# Mutations at a nanobody interface with a polymerase beta nucleotidyltransferase domain-containing protein

## Starting design

The target is the polymerase beta nucleotidyltransferase domain-containing protein from Candidatus Wolfebacteria; the sequence used may be one domain of it. The binder is a nanobody of 119 residues. Both are numbered sequentially along the chains shown, so the nanobody numbers follow no antibody scheme.

Target sequence: MDEALIILFGSRAKGTARESSDFDVAVLKDHPIDYFGSEFGDMLRFMSEKFHMPYDRIDLVDLFDASPLLWHEAATHGKLLQGIEGQFVGFKIRAWKRFMGAQKLYRMRFTHLAEKMKTFT

Starting nanobody: QVQLAETGGGLVQPGGARTLSCAASESISRFQFLGWYRQAPGKPRELVAEILNNGYTKYGDSLKGRFTISRDNAANTVNLQMNNLAPEDTALYYCNARRRRYRYVDDYWGQGTQVTVSS

Structure prediction before any mutation:
């Protein structure tokens, strides 16, 4: 827990949340969260008590193997709830690099497909 | 589709005890939240008890001390032990199982089992 990044994101971080909205909480650790073991429940209780969130309203998101898009969502408007500030900055830089790389790859694939379509006519 | 089946309801005298059981069509280990709710006629559904996958339990405000939720992994059931039942405990009791994912919840309910407390 004390070595994890814990990031509030989504509507509550953007200031667009309603009272009924869930709390989108992203976690980045050095291992994936065991959602079906005790770690998940322990994390919910910890967050509920420390950050005063109803545990049944916490939408816990594991960033360990998450997509570039999910990293981007957590990084762009995310607010650090717990963790080392320098590691959070590093996370945001990596999230941006992963997002740009993914966009570049998609553009390369589109261009290649477009060129192949020309050779069929 | 996950199915939940409640058993153990029926007529009980005041001061009596009863155990409700909920069988699931898939392993209960696949849910982070398992619980019991109840609804009396003309009232909203309310939490009776909930158990998390780490063993933490939460009870409705007026139910503490009389009711106990437990899970039985071998039988694949979630159980509610109810003691010292009173007429205000008369309700339709529902089993609930939830699995949270980013941005949405898989939320499953049983059909309910009636518990009626009367002399």
């Amino acid at each position: 827990m004390d070595e994890a990044l814990i990031i509030l994101f989504g509507s509550r971080a953007k200031g667009t949340a309603r009272e009924s909205s869930d709390f989108d909480v992203a976690v980045l650790k050095d291992h994936p969260i065991d959602y079906f073991g005790s770690e998940f429940g322990d994390m919910l209780r910890f967050m509920s008590e420390k950050f005063h969130m109803p545990y049944d309203r916490i939408d816990l998101v594991d960033l360990f193997d998450a997509s570039p898009l999910l990293w981007h969502e957590a990084a762009t408007h995310g607010k650090l709830l717990q963790g080392i500030e320098g590691q959070f900055v590093g996370f945001k830089i990596r999230a941006w690099k992963r997002f740009m790389g993914a966009q570049k790859l998609y553009r390369m694939r589109f261009t290649h497909l477009a060129e192949k379509m020309k050779t069929f006519t | 589709q996950v199915q939940l089946a409640e058993t153990g309801g029926g007529l009980v005298q005041p001061g009596g005890a009863r155990t409700l059981s909920c069988a699931a069509s898939e392993s209960i280990s696949r849910f982070q939240f398992l619980g019991w709710y109840r609804q009396a006629p003309g009232k909203p559904r309310e939490l009776v008890a909930e158990i998390l996958n780490n063993g933490y339990t939460k009870y409705g405000d007026s139910l503490k001390g009389r009711f106990t939720i437990s899970r039985d992994n071998a039988a694949n059931t979630v159980n509610l032990q109810m003691n010292n039942l009173a007429p205000e405990d008369t309700a339709l009791y529902y089993c609930n199982a939830r699995r949270r994912r980013y941005r949405y919840v898989d939320d499953y309910w049983g059909q309910g089992t009636q518990v009626t407390v009367s002399s």

All structures and binding effects here are computed, not measured, and may be mistaken.

In the starting model, all three CDRs touch the target. In CDR1, Q32 and F33 pack against target F40, and F33 also reaches L44 and Y55. In CDR2, E50 hydrogen-bonds to target Y55, while L52, Y56 and K58 pack around that same tyrosine. N53 hydrogen-bonds to the target backbone at Y35, G37 and G41, and N54 hydrogen-bonds to D42.

CDR3 covers a more acidic area. R100 forms a salt bridge with target D22 and R103 one with E73, Y102 packs on V61 and L70, and R99 lies on F36. The site thus combines an aromatic and aliphatic patch (F36, F40, L44, Y55), exposed backbone around G37 and G41, and several acidic side chains. Each round below mutates the incumbent, the best design so far.

## 1. F31I

This CDR1 mutation exchanges an aromatic side chain for a smaller aliphatic one. Predicted binding is essentially unchanged, and the incumbent stays as it was. F31 has no steady contact with the target, and neither does I31. The one difference is nearby, where the binder's R30 now packs on target F36. Since both residues are hydrophobic and neither is engaged, a flat result is plausible.

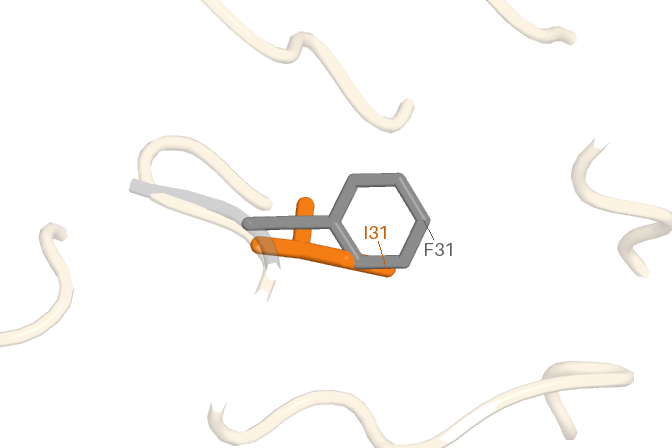
Close-up of F31I, with the old side chain in gray, the new one in orange and target residues in blue; no target residue is close enough to be drawn. These views use one predicted model apiece and draw its polar contacts as dashes; the text counts only contacts that most of the models share.

## 2. R30P, R101D, Y102F, R103K

One mutation here is in CDR1 and three are in CDR3. Together they are strongly disfavored by the calculation, and none is carried forward. In the incumbent, R30 lies at the edge of target F36, R101 at the edge of D59, Y102 packs on V61 and L70, and R103 pairs with E73. The variant has no reliably modelled binding position, so its new contacts cannot be read. R101D may contribute, because it puts a negative charge near acidic D59, but the four effects cannot be separated.

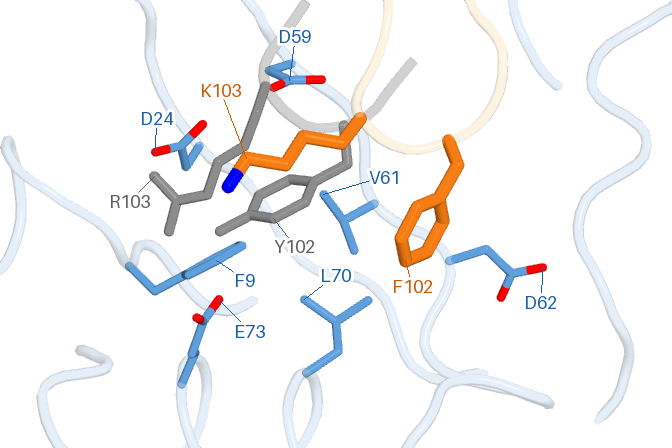
Close-up of Y102F and R103K, laid onto the earlier design's pose, with target residues F9, D24, D59, V61, D62, L70 and E73.

## 3. S29M, R30I

These neighboring CDR1 mutations replace a small polar residue and a charged one with hydrophobic side chains. The pair ranks worse than the incumbent, which is kept. S29 and R30 each make only marginal contact with target F36, so there is little direct interaction to lose. The variant's placement is again uncertain, and the contacts do not explain the result or show which mutation matters more.

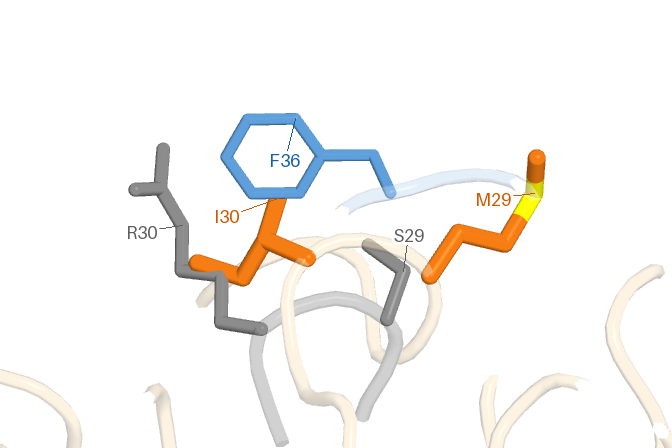
Close-up of S29M and R30I, with target residue F36.

## 4. Y56W

This single CDR2 mutation replaces one aromatic residue with a larger one. It is predicted to be very helpful, ranks far better, and becomes the new incumbent. Y56 packs on target R45 and Y55, and W56 keeps both contacts. Elsewhere, the binder's L52 now also packs on L44, and Y102 on D59. The likely reason is tryptophan's larger aromatic surface, which suits a patch built from Y55 and the side chain of R45.

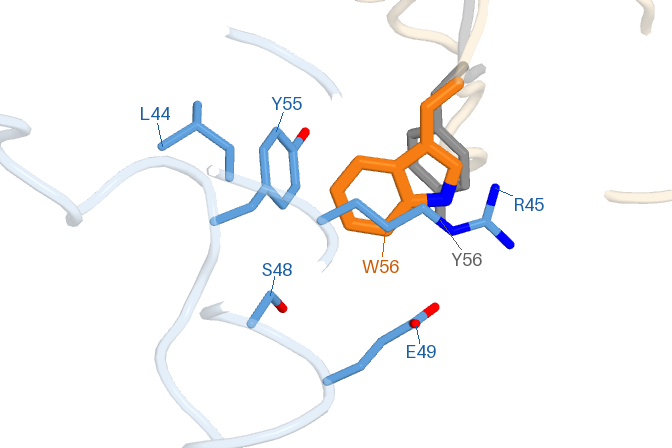
Close-up of Y56W, with target residues L44, R45, S48, E49 and Y55.

## 5. N54F

Here a small polar CDR2 residue becomes a large aromatic one. The calculation strongly disfavors the change, and N54 is retained. In the incumbent, N54 packs on target S38, G41 and D42, and hydrogen-bonds to both the D42 side chain and the G41 backbone. F54 has no dependable modelled position. A phenylalanine side chain cannot form those hydrogen bonds, which probably accounts for at least part of the loss.

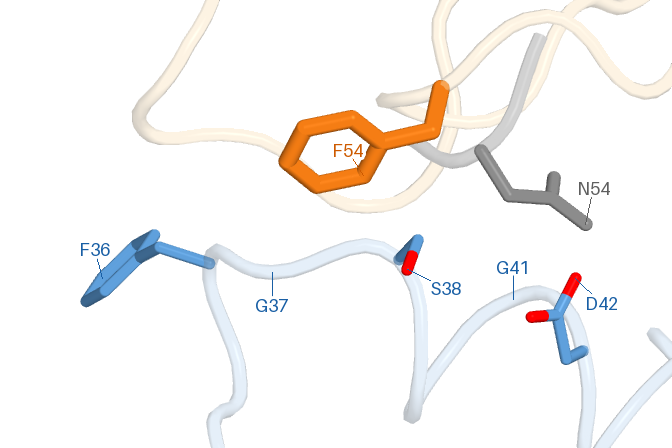
Close-up of N54F, with target residues F36, G37, S38, G41 and D42.

## 6. Q32N, G55N

One mutation shortens a CDR1 side chain by one carbon, and the other adds a polar side chain in CDR2. The pair ranks better, and both mutations are carried forward. Q32 packs on target F36 and F40; N32 keeps that packing and adds a hydrogen bond to the backbone of Y35. N53 of the binder also gains packing on G37. Position 55 has no steady target contact before or after. The new hydrogen bond at N32 is a reasonable explanation, but G55N was not tested alone, so its share is unknown.

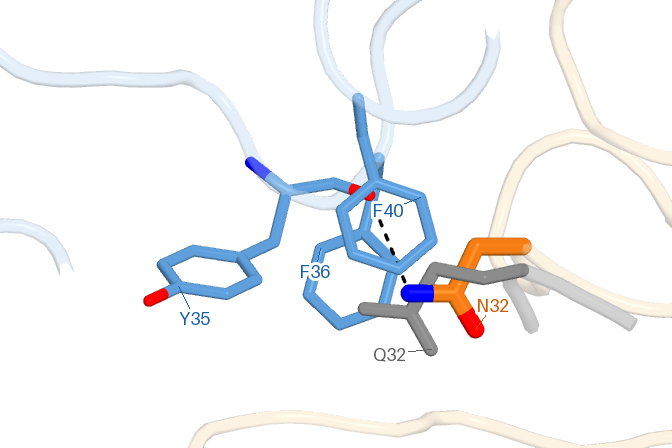
Close-up of Q32N, with target residues Y35, F36 and F40.

## 7. Y102F

This CDR3 mutation removes only the tyrosine hydroxyl. It is predicted to be harmless, with no real change in rank, and Y102 remains in the incumbent. Y102 packs on target F9, D59, L60, V61 and L70, and F102 keeps all of these except L60. The aromatic ring appears to supply most of what this position offers, with the hydroxyl adding little.

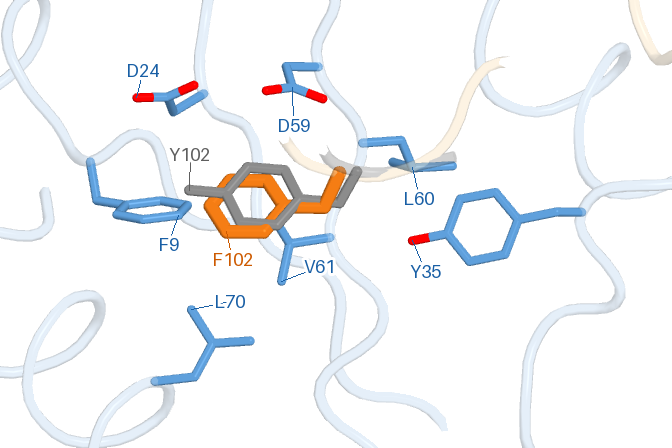
Close-up of Y102F, with target residues F9, D24, Y35, D59, L60, V61 and L70.

## 8. S29L, R100K, R101I, R103K

This round combines one CDR1 mutation with three in CDR3. The set is favored by the calculation, and all four mutations enter the new incumbent.

L29, like S29, only grazes target F36. R100 pairs with D22 and hydrogen-bonds to the backbone of D56; K100 instead pairs with D59 and hydrogen-bonds to the backbone of I58. I101 keeps the packing of R101 on Y35 and F36. R103 reaches D59 through a hydrogen bond from its own backbone, whereas the K103 side chain forms salt bridges with both D24 and D59.

Around these sites, N53 gains packing on F36, W56 gains packing on L44, and Y102 forms a backbone-to-backbone hydrogen bond with L60 but loses L70. The new lysine pairings with acidic residues are the likeliest source of the gain, though no single mutation can be credited.

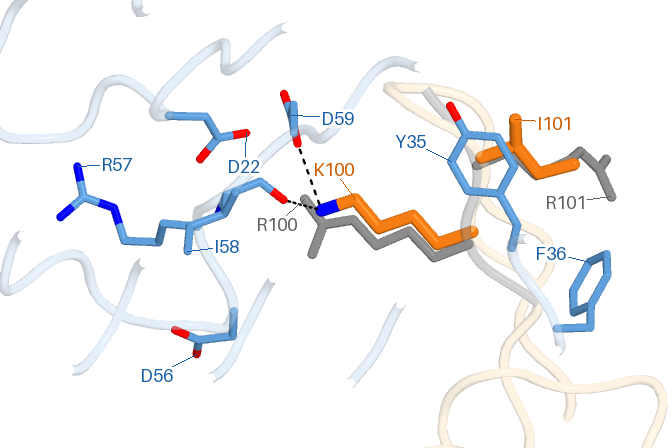
Close-up of R100K and R101I, with target residues D22, Y35, F36, D56, R57, I58 and D59.

## 9. F31R

At position 31 in CDR1, a hydrophobic ring gives way to a long, positively charged side chain. Predicted binding is greatly reduced, and F31 stays. F31 touches target F36 only lightly, and R31 has no steady contact at all.

The wider changes are mixed. K100 gains a salt bridge with D22 and a hydrogen bond to the backbone of D56, and Y102 regains L70, yet N32, N53 and R99 all lose their packing on F36. A charged residue may fit poorly beside this aromatic patch. That would agree with the neutral result for F31I, which keeps the position hydrophobic.

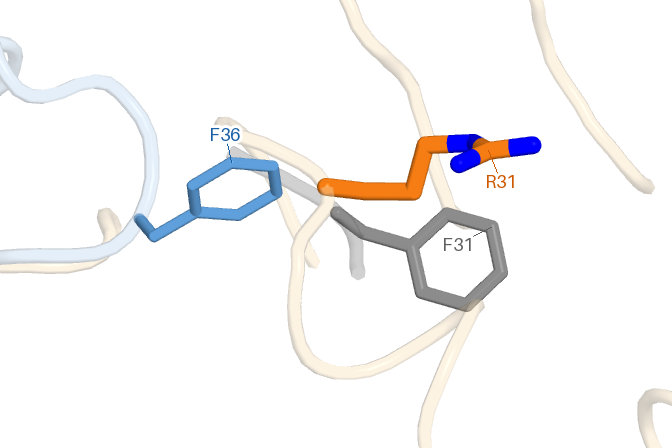
Close-up of F31R, with target residue F36.

## 10. N32L

This mutation replaces the CDR1 asparagine with an aliphatic residue of similar size. It is predicted to be very harmful, and N32 is kept. N32 hydrogen-bonds to the backbone of target Y35 and packs on F36 and F40. L32 still packs on F40 and adds L44, but loses the hydrogen bond and F36.

R30 gains packing on F36, while N53 and R99 lose theirs and W56 loses L44. Leucine's side chain cannot hydrogen-bond, so the missing polar link to Y35 is a probable cause.

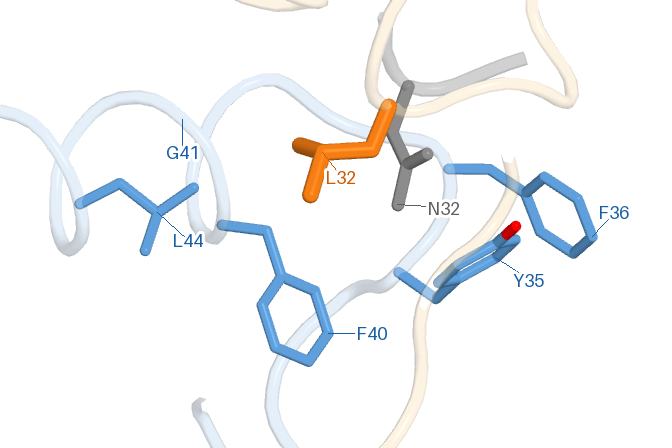
Close-up of N32L, with target residues Y35, F36, F40, G41 and L44.

## 11. Y102L

An aromatic CDR3 residue becomes aliphatic in this round. The variant ranks worse, and the incumbent is unchanged. Y102 packs on target F9, D59, L60 and V61 and shares a backbone-to-backbone hydrogen bond with L60. L102 retains only the packing on V61, and K103 no longer packs on D59. With Y102F neutral in an earlier background, the pattern suggests that this position needs an aromatic ring, not just any hydrophobic group.

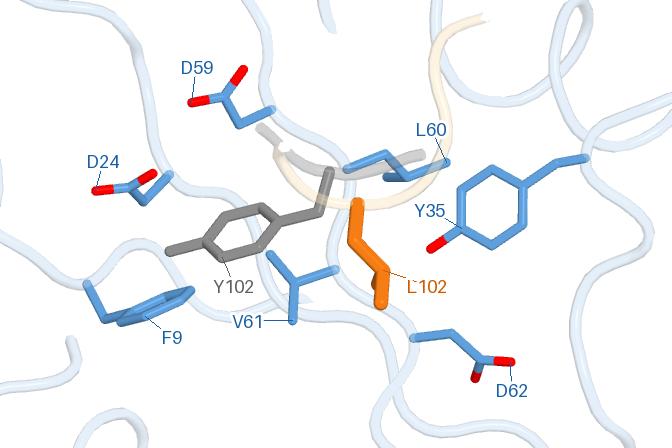
Close-up of Y102L, with target residues F9, D24, Y35, D59, L60, V61 and D62.

## 12. L29Y

This CDR1 mutation trades an aliphatic side chain for an aromatic one with a hydroxyl. The two designs rank about equally, and L29 is retained. Both L29 and Y29 merely graze target F36. Such a peripheral position probably has little influence on the modelled interface.

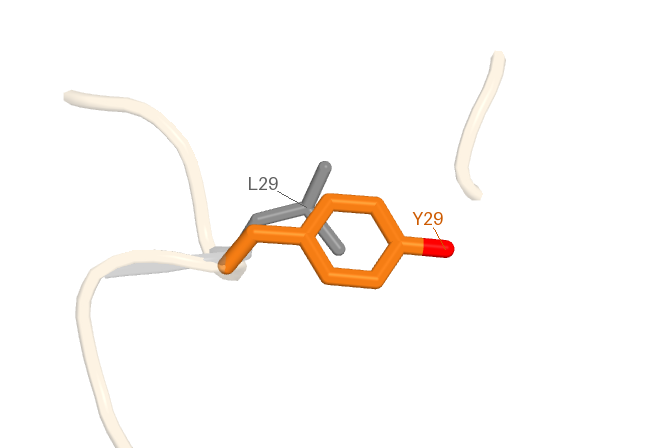
Close-up of L29Y; no target residue is close enough to be drawn.

## 13. L29Y, N32Y, W56N, K103D

These four mutations span all three CDRs. The combination is strongly disfavored by the calculation, and none of it is adopted. In the incumbent, N32 hydrogen-bonds to the backbone of target Y35, W56 packs on L44, R45 and Y55, and K103 pairs with D24 and D59. The variant's binding position cannot be modelled with confidence.

L29Y is neutral alone, so suspicion falls on the other three. K103D is a clear candidate, because it sets a negative charge near two aspartates, but the individual contributions remain unresolved.

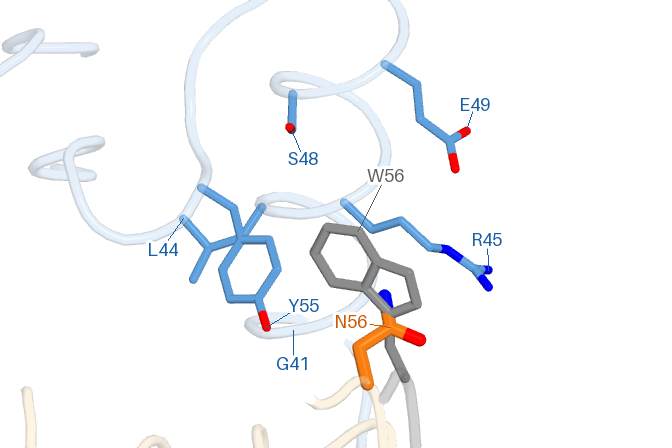
Close-up of W56N, with target residues G41, L44, R45, S48, E49 and Y55.

## 14. R30K

In CDR1, one positively charged residue replaces another. The mutation is predicted to be harmless, leaving the rank about the same, and R30 stays. Arginine and lysine both touch target F36 only marginally. Keeping the charge at a lightly used position is consistent with this result.

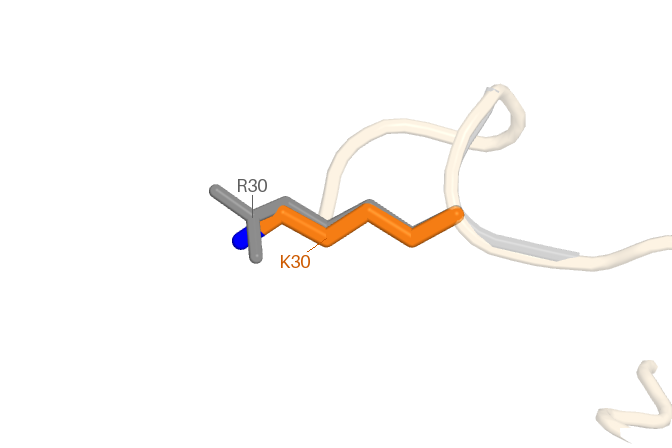
Close-up of R30K; no target residue is close enough to be drawn.

## 15. N53D, R99K

One mutation makes a CDR2 residue negatively charged, and the other exchanges positive residues in CDR3. Predicted binding is greatly reduced, and the incumbent is kept. N53 hydrogen-bonds to the target backbone at Y35, G37 and G41 and packs on F36, G37 and F40. D53 keeps only the G41 hydrogen bond and packs on S38. R99 packs on F36, whereas K99 lies at the edge of Y35.

N32 and I101 also lose F36, W56 loses L44, and Y102 gains L70. The lost N53 hydrogen bonds are a likely factor, but the R99K contribution cannot be separated.

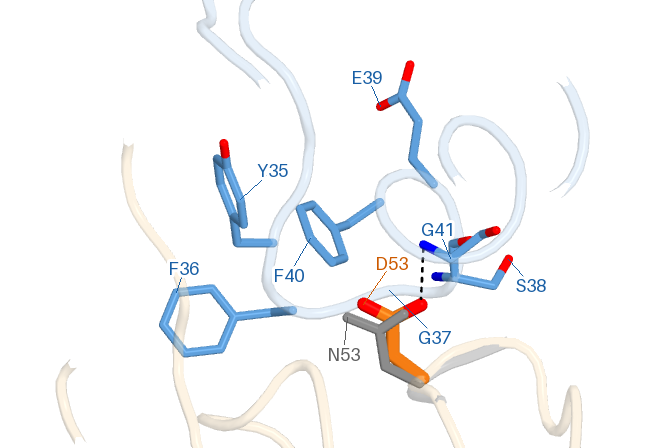
Close-up of N53D, with target residues Y35, F36, G37, S38, E39, F40 and G41.

## 16. L29F, R30Y, L52G, R99K

This round places two mutations in CDR1, one in CDR2 and one in CDR3. The set ranks far worse, and the incumbent stands. L52 packs on target L44 and Y55, R99 packs on F36, and residues 29 and 30 make only slight contact with F36. No trustworthy position is modelled for the variant. Glycine has no side chain with which to replace L52's packing, a plausible cause, although the other three mutations may also contribute.

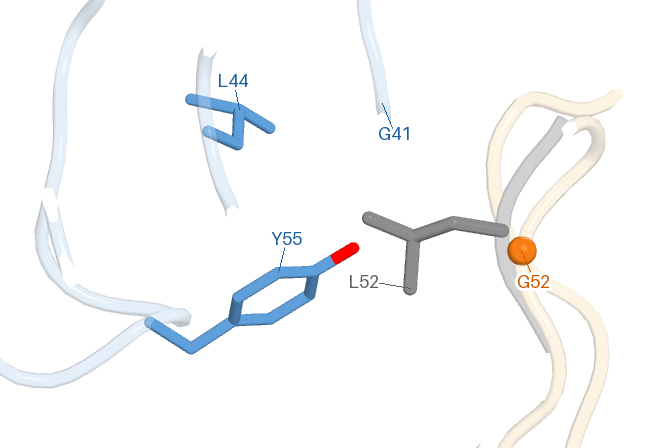
Close-up of L52G, with target residues G41, L44 and Y55.

## Final design

The best design is the incumbent set in round 8. It carries S29L, Q32N, G55N, Y56W, R100K, R101I and R103K relative to the start, and it is predicted to bind far better than the starting nanobody.

Final nanobody: QVQLAETGGGLVQPGGARTLSCAASESILRFNFLGWYRQAPGKPRELVAEILNNNWTKYGDSLKGRFTISRDNAANTVNLQMNNLAPEDTALYYCNARRKIYKYVDDYWGQGTQVTVSS

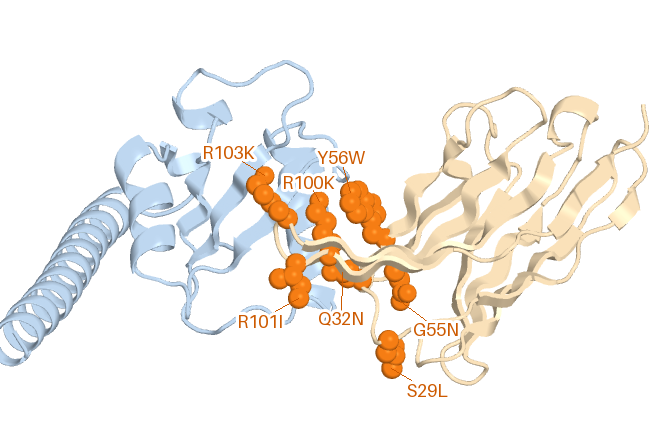
The whole final complex, with the target in pale blue, the binder in pale orange, and side chains that differ from the start as orange spheres.

## What this target wants from a binder

The predictions favor small polar side chains facing the target's Y35–D42 segment. Asparagine at 32, 53 and 54 hydrogen-bonds there. N32L and N54F are each predicted to be very harmful alone; N53D is suspect, but was tested only with R99K.

Around L44, R45 and Y55, the predictions favor broad hydrophobic contact. W56 has the clearest support, since Y56W is strongly favored alone. L52 appears useful, though L52G was tested only in a group. F33, E50 and K58 also contact Y55 but were never varied, so their importance is inferred from the model alone.

Against F9, L60 and V61, position 102 should be aromatic: phenylalanine matches tyrosine, while leucine ranks worse. Near D24 and D59, positive charge at 100 and 103 is the sensible choice. Lysines there belong to a favored set, but their separate effects are unknown. I101 and R99 pack near F36, also without isolated tests.

At the CDR1 edge, position 31 tolerates isoleucine but not arginine. Position 29 accepts leucine or tyrosine, and position 30 accepts arginine or lysine. Other changes at 29 and 30 were tested only in unfavorable combinations.

The predictions therefore advise against removing the asparagine hydrogen bonds, losing the aromatic ring at 102, or placing arginine at 31. Adding negative charge near the target's aspartates is also best avoided, though that caution rests on chemistry and grouped mutations.